How can a small protein hold a surface that mixes exposed aromatic rings, charged side chains and strand backbone? This is the problem posed by the transmembrane NikM subunit of a Sphingobacterium nickel transport complex, the target of a 79-residue minibinder. Every structure and outcome here is computed, and none comes from an assay.

Target sequence: MKKTPLFVLFIALLCNSLSQTAYAHALWIEASQVGKKNGTQTVKVFYGEYEHGTRDLVKDWYADVKELELWVQHPSGQSTKLETSVAADHLSASFTPEQEGLYLFHTTHAASELGGQTKYVFSASLPIVVGKSDRMTANPKEINLLAFVAPSENRVKQTVDIVVMDEGNALADAAVTVISAEGWAKTFKTDASGKVSFQPLWEGMYVVETSKYSPEEGIWNDKPHTHVWHGATTVFTVN

Starting binder: MSKRPEIYLYLEPQLPSGIPVYREIIYPKGDLDRQLKLLRLVLEDVGFTEEEIDEAVEKVREIVENAPPSEALYIFKYR

Co-folded model of the target and the binder:
């Protein structure tokens, strides 16, 4: 009996339940990662499933996620808020760096609604460089859950290092999913230093997703929760 | 958006390191040629021979082109 489609379907259903966090909605930030001193650039925040090629209309974003605040951490480690405007499928801001160094665009938003007994926290960050810079943001402790890729000229087959930090501390054994523009995804676990090494096989924009799911009891908007889910993203491009 | 067929590629690792199983989604219309090119790159990276890759790519193309929506899934096996 040669029922390959049935056998494949059975295994795919079992495997499909193993990595469902890679398919949740996420925020991510897009901007040119090479900035110019005194050069204005656009920063965009999207919400959707990068793996499935979706970018939700802002009017349809979950709960109050569209009310997120977009910040930029300067090379000094101090963050300033950016004013956003609403486009159809993203929030948009302008930024003009006045100093050389590494800047980090970042947002963290606790959604106003619970999902069952879970509080949902959405984070995204994107580093940019203006001239020469350090290889890490100046104050990683400011970011609760941070996935970070130092801006670089990434090429096909050149290793990309991804670091995950929890309040500035390396986060070992964290799940990290790397998603290509075409929807191909691969999941890794961070090592003892909170690092994953990824070798891209083709050019394009990649979204990095990490998450943690922790017991935490509390009251959020007058409703009890027992857990917090926190998802965090960053982006890198391969040329 | 209407639901598109999902194709799950299960690349069972036979390598000593226990390399994680890929789960890839290939949509049957639009970018099929691009997705098959990328499949070749992935299969090359994990160590399939050119002959094995040619057979896999042709089988995937046949299944995608003939599949009804929401039913096309398959498995590849590493050596």

Each variant is made from, and compared with, the parent, meaning the best design so far. Residues belong to the binder unless marked as the target's.

## Positions 25, 41 and 45

How would Ile25Asn/Leu41Gln/Asp45Tyr change engagement with the target? Ile25 grazes target Glu51 and His52, Leu41 rests on target Trp202, and Asp45 on target Leu201.

Predicted engagement weakens greatly. No reliable pose emerges, perhaps partly because polar glutamine covers a tryptophan ring poorly.

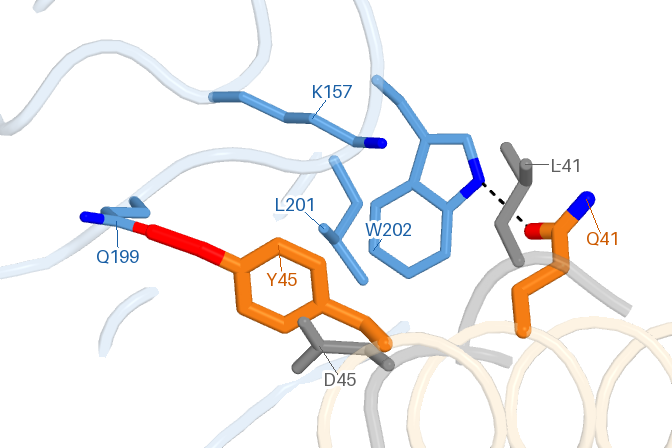
Asp45Tyr and Leu41Gln near target Leu201 and Trp202, with old side chains gray, new ones orange and target residues blue. Here and below, any dashes link polar atoms that lie close in one sampled model; some don't hold up in repeat predictions, and the text doesn't count them.

## Positions 23, 41 and 74

Does Arg23Phe/Leu41Gly/Tyr74Asn retain, exceed or fall short of the parent's binding? Arg23 lies against target Tyr23 and Leu41 against target Trp202, while Tyr74 has no lasting contact.

It falls far short in the prediction, with no dependable placement. Glycine leaves nothing to cover target Trp202 and can loosen a helix, though the other mutations may contribute.

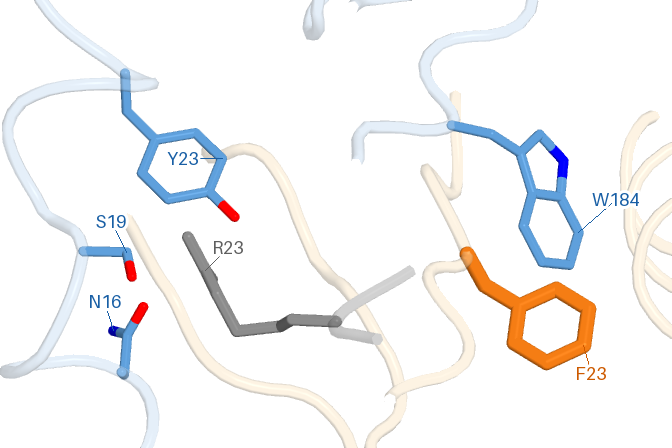
Arg23Phe, overlaid on the parent's pose, near target Tyr23 and Trp184.

## Positions 10 and 24

Does Tyr10Thr/Glu24Gly weaken or strengthen the binder's grip? Neither residue, in the first and second strands respectively, touches the target steadily.

It greatly strengthens the predicted grip and becomes the parent. Thr10 only brushes target Phe10 and Ala12, and Gly24 target Gly183 and Trp184. The binder shifts, however: Val21 gains a backbone hydrogen bond with target Thr187, and Arg23 a salt bridge with target Glu51, while Gln35 and Leu38 give up some contacts. Smaller side chains may let the strands approach the target's backbone.

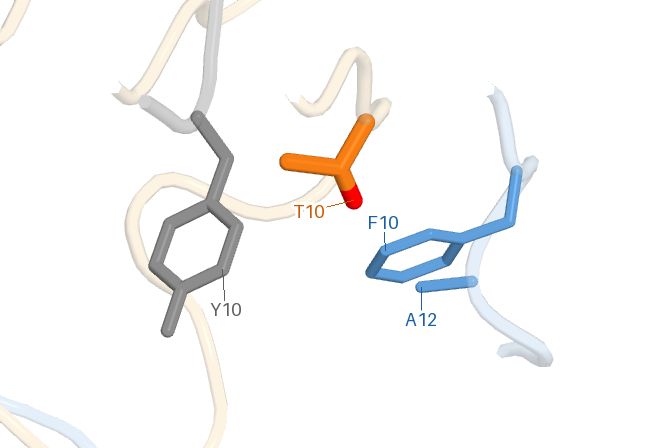
Tyr10Thr near target Phe10 and Ala12, with the old binder overlaid on the new pose.

## Positions 7 and 27

What would you anticipate from Ile7Tyr/Tyr27Arg? Ile7 sits against target Phe7, and loop residue Tyr27 skims target His52.

Predicted binding is essentially unchanged, so the parent stays. In a shifted pose, Arg27 hydrogen-bonds to the backbone of target Glu51 and His52, while Tyr7 has no stable contact. Gains and losses may cancel.

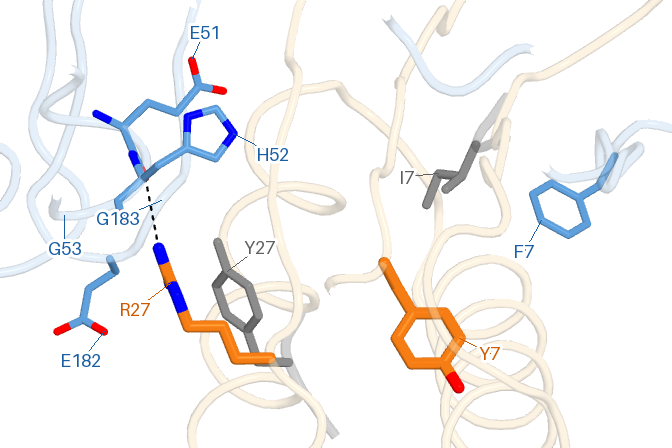
Tyr27Arg and Ile7Tyr with target Phe7, Glu51 and His52.

## Positions 9 and 45

Does Leu9Met/Asp45Trp reduce affinity? Binder Leu9 meets target Leu9, while Asp45, in the first helix, forms a salt bridge with target Lys186 and touches target Leu201.

Yes, predicted affinity drops sharply, and no pose is trustworthy. Tryptophan cannot replace the salt bridge, and its bulk may also interfere.

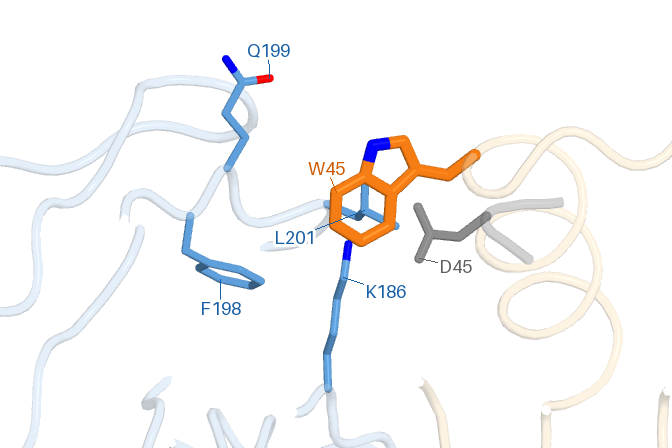
Asp45Trp near target Lys186 and Leu201.

## Positions 13 and 22

Does Pro13Leu/Tyr22Thr make this a weaker binder? Loop residue Pro13 has no regular partner, while Tyr22 lies across target Trp184 and Lys186.

Yes, it is predicted to be weaker. Leu13 finds no partner, and Thr22 reaches only target Trp184. The binder moves, making other contacts but losing Ile25's backbone hydrogen bond to target Gly183. Threonine may be too short to span both neighbours.

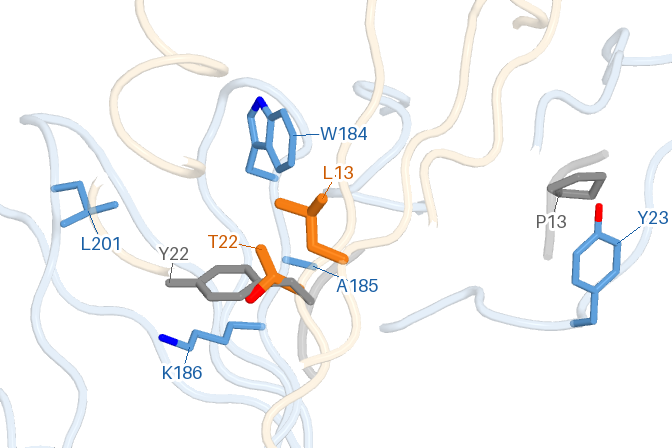
Tyr22Thr and Pro13Leu with target Tyr23, Trp184 and Lys186.

## Positions 8, 34 and 38

How would Tyr8Ser/Arg34Glu/Leu38Gln change engagement? Tyr8 contacts target Val8 and Phe10, Arg34 forms a salt bridge with target Glu182, and Leu38 leans on target Glu182 and Trp202.

Modelled engagement becomes far weaker, with no credible pose. Like charges probably repel at target Glu182, and both other mutations remove nonpolar surface.

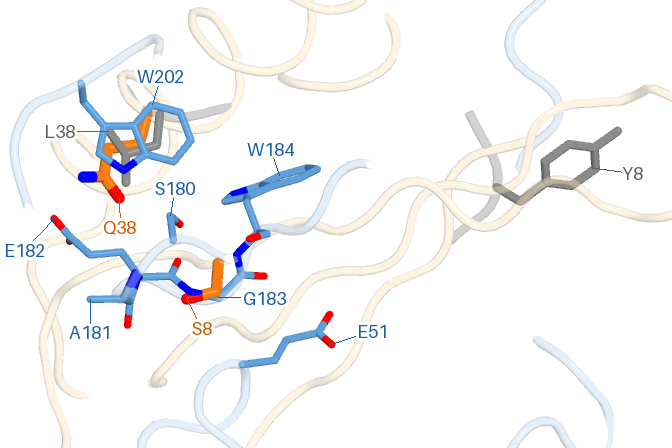
Tyr8Ser and Leu38Gln, overlaid on the parent's pose, with target Glu182, Trp184 and Trp202.

## Positions 13 and 25

Does Pro13Arg/Ile25Gln retain, exceed or fall short of the parent's binding? Pro13 is unengaged, while Ile25 touches target His52 and pairs its backbone with target Gly183.

Its computed binding falls short. Arg13 grazes target Thr4, and Gln25 hydrogen-bonds to target His52, but the backbone pairing disappears as the binder shifts. A flexible side-chain bond may be a poor substitute.

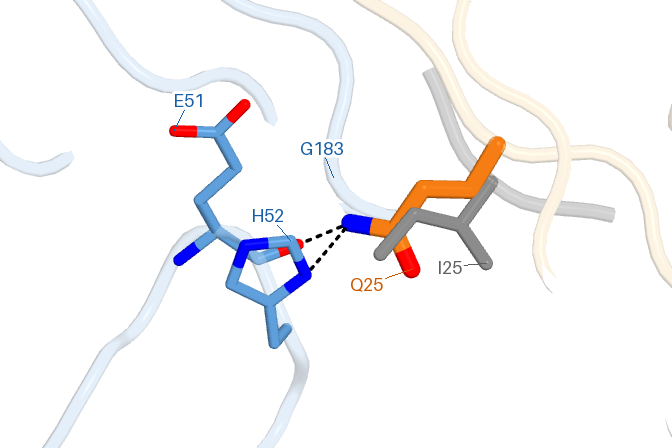
Ile25Gln near target Glu51, His52 and Gly183.

## Positions 25 and 34

Does Ile25Glu/Arg34Leu weaken or strengthen the grip? Ile25 engages target His52 and Gly183, and Arg34 offsets the charge of target Glu182.

It weakens the predicted grip severely, leaving the pose uncertain. Adding an acid and removing a base probably suits the target's nearby glutamates badly.

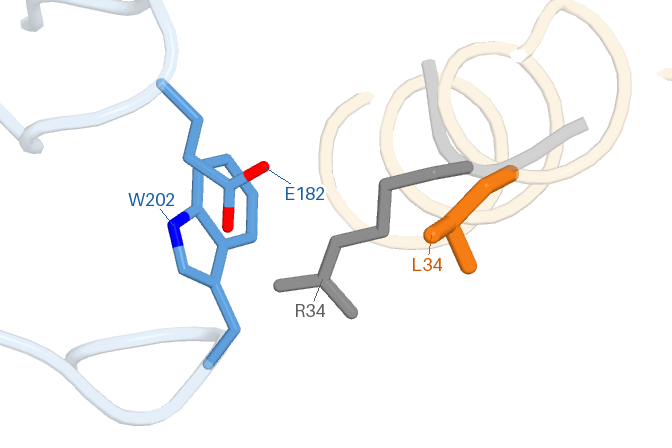
Arg34Leu, overlaid on the parent's pose, near target Glu182 and Trp202.

## Positions 4 and 34

What outcome would you expect from Arg4Asn/Arg34Gly? Loop residue Arg4 rests on target Leu6, and Arg34 pairs with target Glu182.

A steep decline in binding is predicted, without a settled pose. Loss of the salt bridge could explain all the Arg34 variants, although none changes that residue alone.

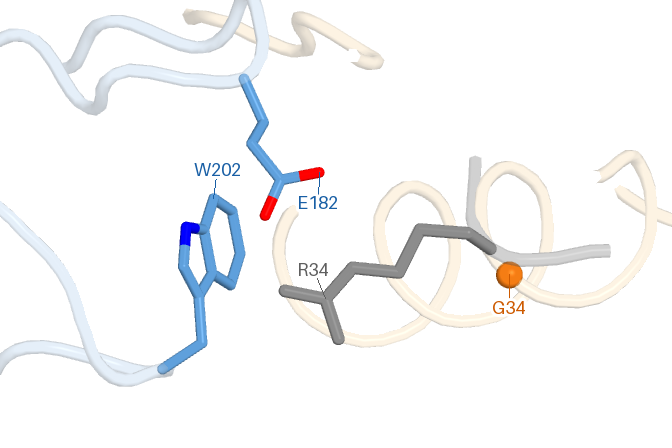
Arg34Gly, overlaid on the parent's pose, near target Glu182 and Trp202.

## Positions 14 and 22

Does Gln14Tyr/Tyr22Gln reduce affinity? Gln14 makes no persistent contact, while Tyr22 spans target Trp184 and Lys186.

Yes, computed affinity decreases. Tyr14 stays unengaged, and Gln22 touches only target Lys186. The shifted binder loses Ile25's backbone bond and Asp45's salt bridge, suggesting that contact with both neighbours at position 22 steadies the pose.

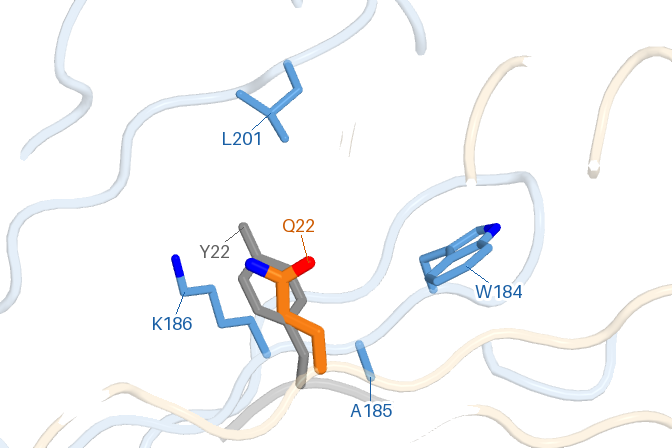
Tyr22Gln near target Trp184 and Lys186.

## Positions 25 and 42

Does Ile25Leu/Val42Ile make this a weaker binder? Ile25 meets target His52 and Gly183, and Val42, in the first helix, nestles against target Trp184 and Trp202.

Yes, far weaker in the prediction. Both side chains keep their partners, but the pose changes, the backbone bond to target Gly183 goes, and Arg23 leaves target Tyr23. Shape may matter here, though the contacts hardly explain so large a drop.

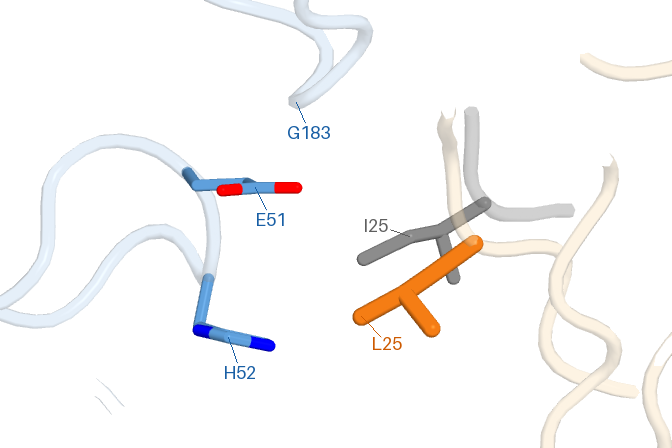
Ile25Leu near target Glu51, His52 and Gly183.

## Positions 21, 22 and 52

How would Val21Asn/Tyr22Ile/Glu52Ile change engagement? Val21 touches target Lys186 and bonds to the backbone of target Thr187. Tyr22 covers target Trp184 and Lys186, and Glu52 meets target Pro5.

Predicted engagement is about the same, and the parent stays. Asn21 loses the packing but keeps the backbone bond, while both isoleucines preserve the earlier contacts. Position 22 apparently does not require a ring.

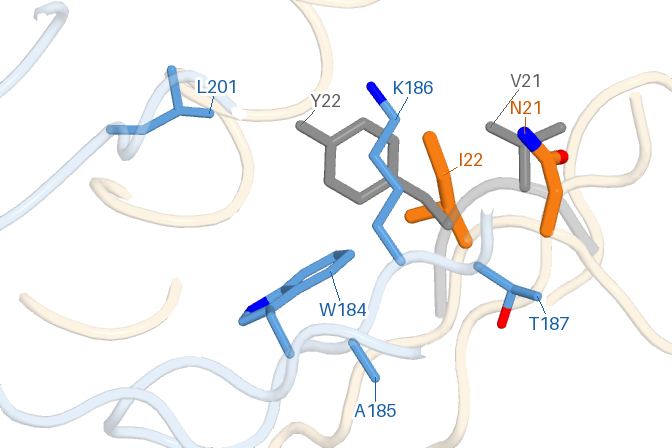
Tyr22Ile and Val21Asn near target Trp184, Lys186 and Thr187.

## Positions 4 and 15

Does Arg4Lys/Leu15Phe retain, exceed or fall short of the parent's binding? Arg4 contacts target Leu6, while loop residue Leu15 has no consistent partner.

It exceeds it in the prediction and becomes the parent. Lys4 lets go, but Phe15 settles on target Ala22 and Tyr23, and the shifted pose brings Tyr74 against that same tyrosine. Added aromatic packing is the likely benefit.

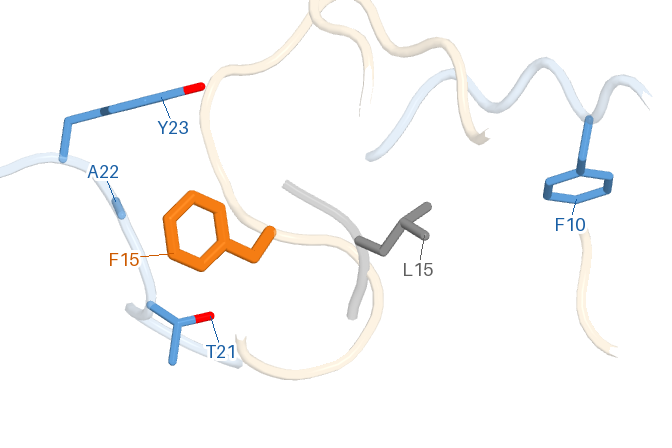
Leu15Phe near target Ala22 and Tyr23.

## Positions 4, 56 and 77

Does Lys4Arg/Ala56Ile/Lys77Ile weaken or strengthen the grip? Ala56, in the second helix, touches target Phe7, and neither lysine holds a steady contact.

It strengthens the predicted grip and is kept. Arg4 regains target Leu6, Ile56 stays on target Phe7, and Ile77, in the third strand, reaches target Trp184. Broader nonpolar contact may outweigh the contacts lost at target Glu51 and His52, but no mutation can be credited alone.

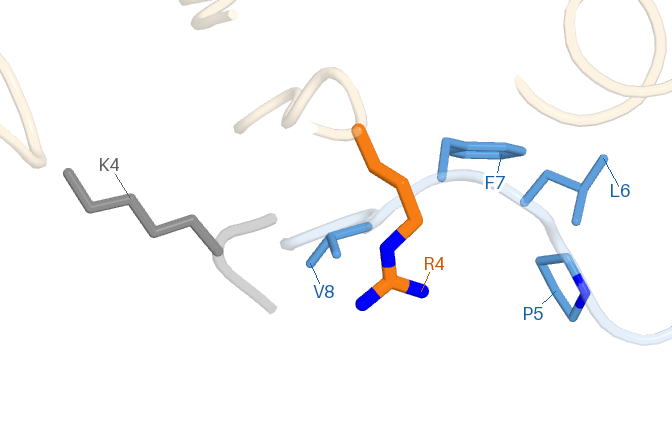
Lys4Arg near target Leu6 and Phe7, with the old binder overlaid on the new pose.

## What does this target want?

The last variant is the best overall, with a confidently modelled interface and far better predicted binding than the start. It carries Tyr10Thr/Leu15Phe/Glu24Gly/Ala56Ile/Lys77Ile.

Final binder: MSKRPEIYLTLEPQFPSGIPVYRGIIYPKGDLDRQLKLLRLVLEDVGFTEEEIDEIVEKVREIVENAPPSEALYIFIYR

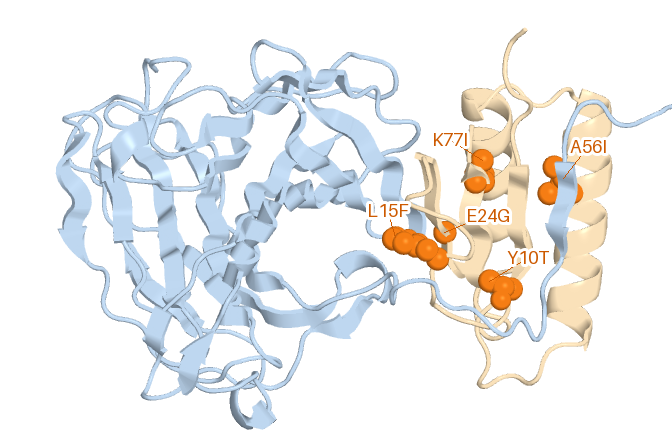
The final complex, with the target pale blue, the binder pale orange and side chains that differ from the start as orange spheres.

The predictions favor backbone pairing: binder positions 21, 23 and 25 with target Thr187, Ala185 and Gly183, and binder positions 7 and 9 with target Phe10 and Ala12. Small residues at 10 and 24, tested only together, appear to help the strands fit.

They also favor nonpolar cover for the target's rings. Leu38, Leu41, Val42 and Ile77 lie around target Trp184 and Trp202, Ile7 and Ile56 meet target Phe7, and Phe15 and Tyr74 flank target Ala22 and Tyr23. Position 22 seems to need a side chain that reaches both target Trp184 and Lys186, as tyrosine and isoleucine do. Arg23, Arg34 and Asp45 complement the charges of target Glu51, Glu182 and Lys186.

The predictions argue against removing those charges, putting polar residues or glycine in place of the helix's contacting leucines, or replacing Ile25. Each warning rests on combined mutations, and even the conservative pair Ile25Leu/Val42Ile fares badly.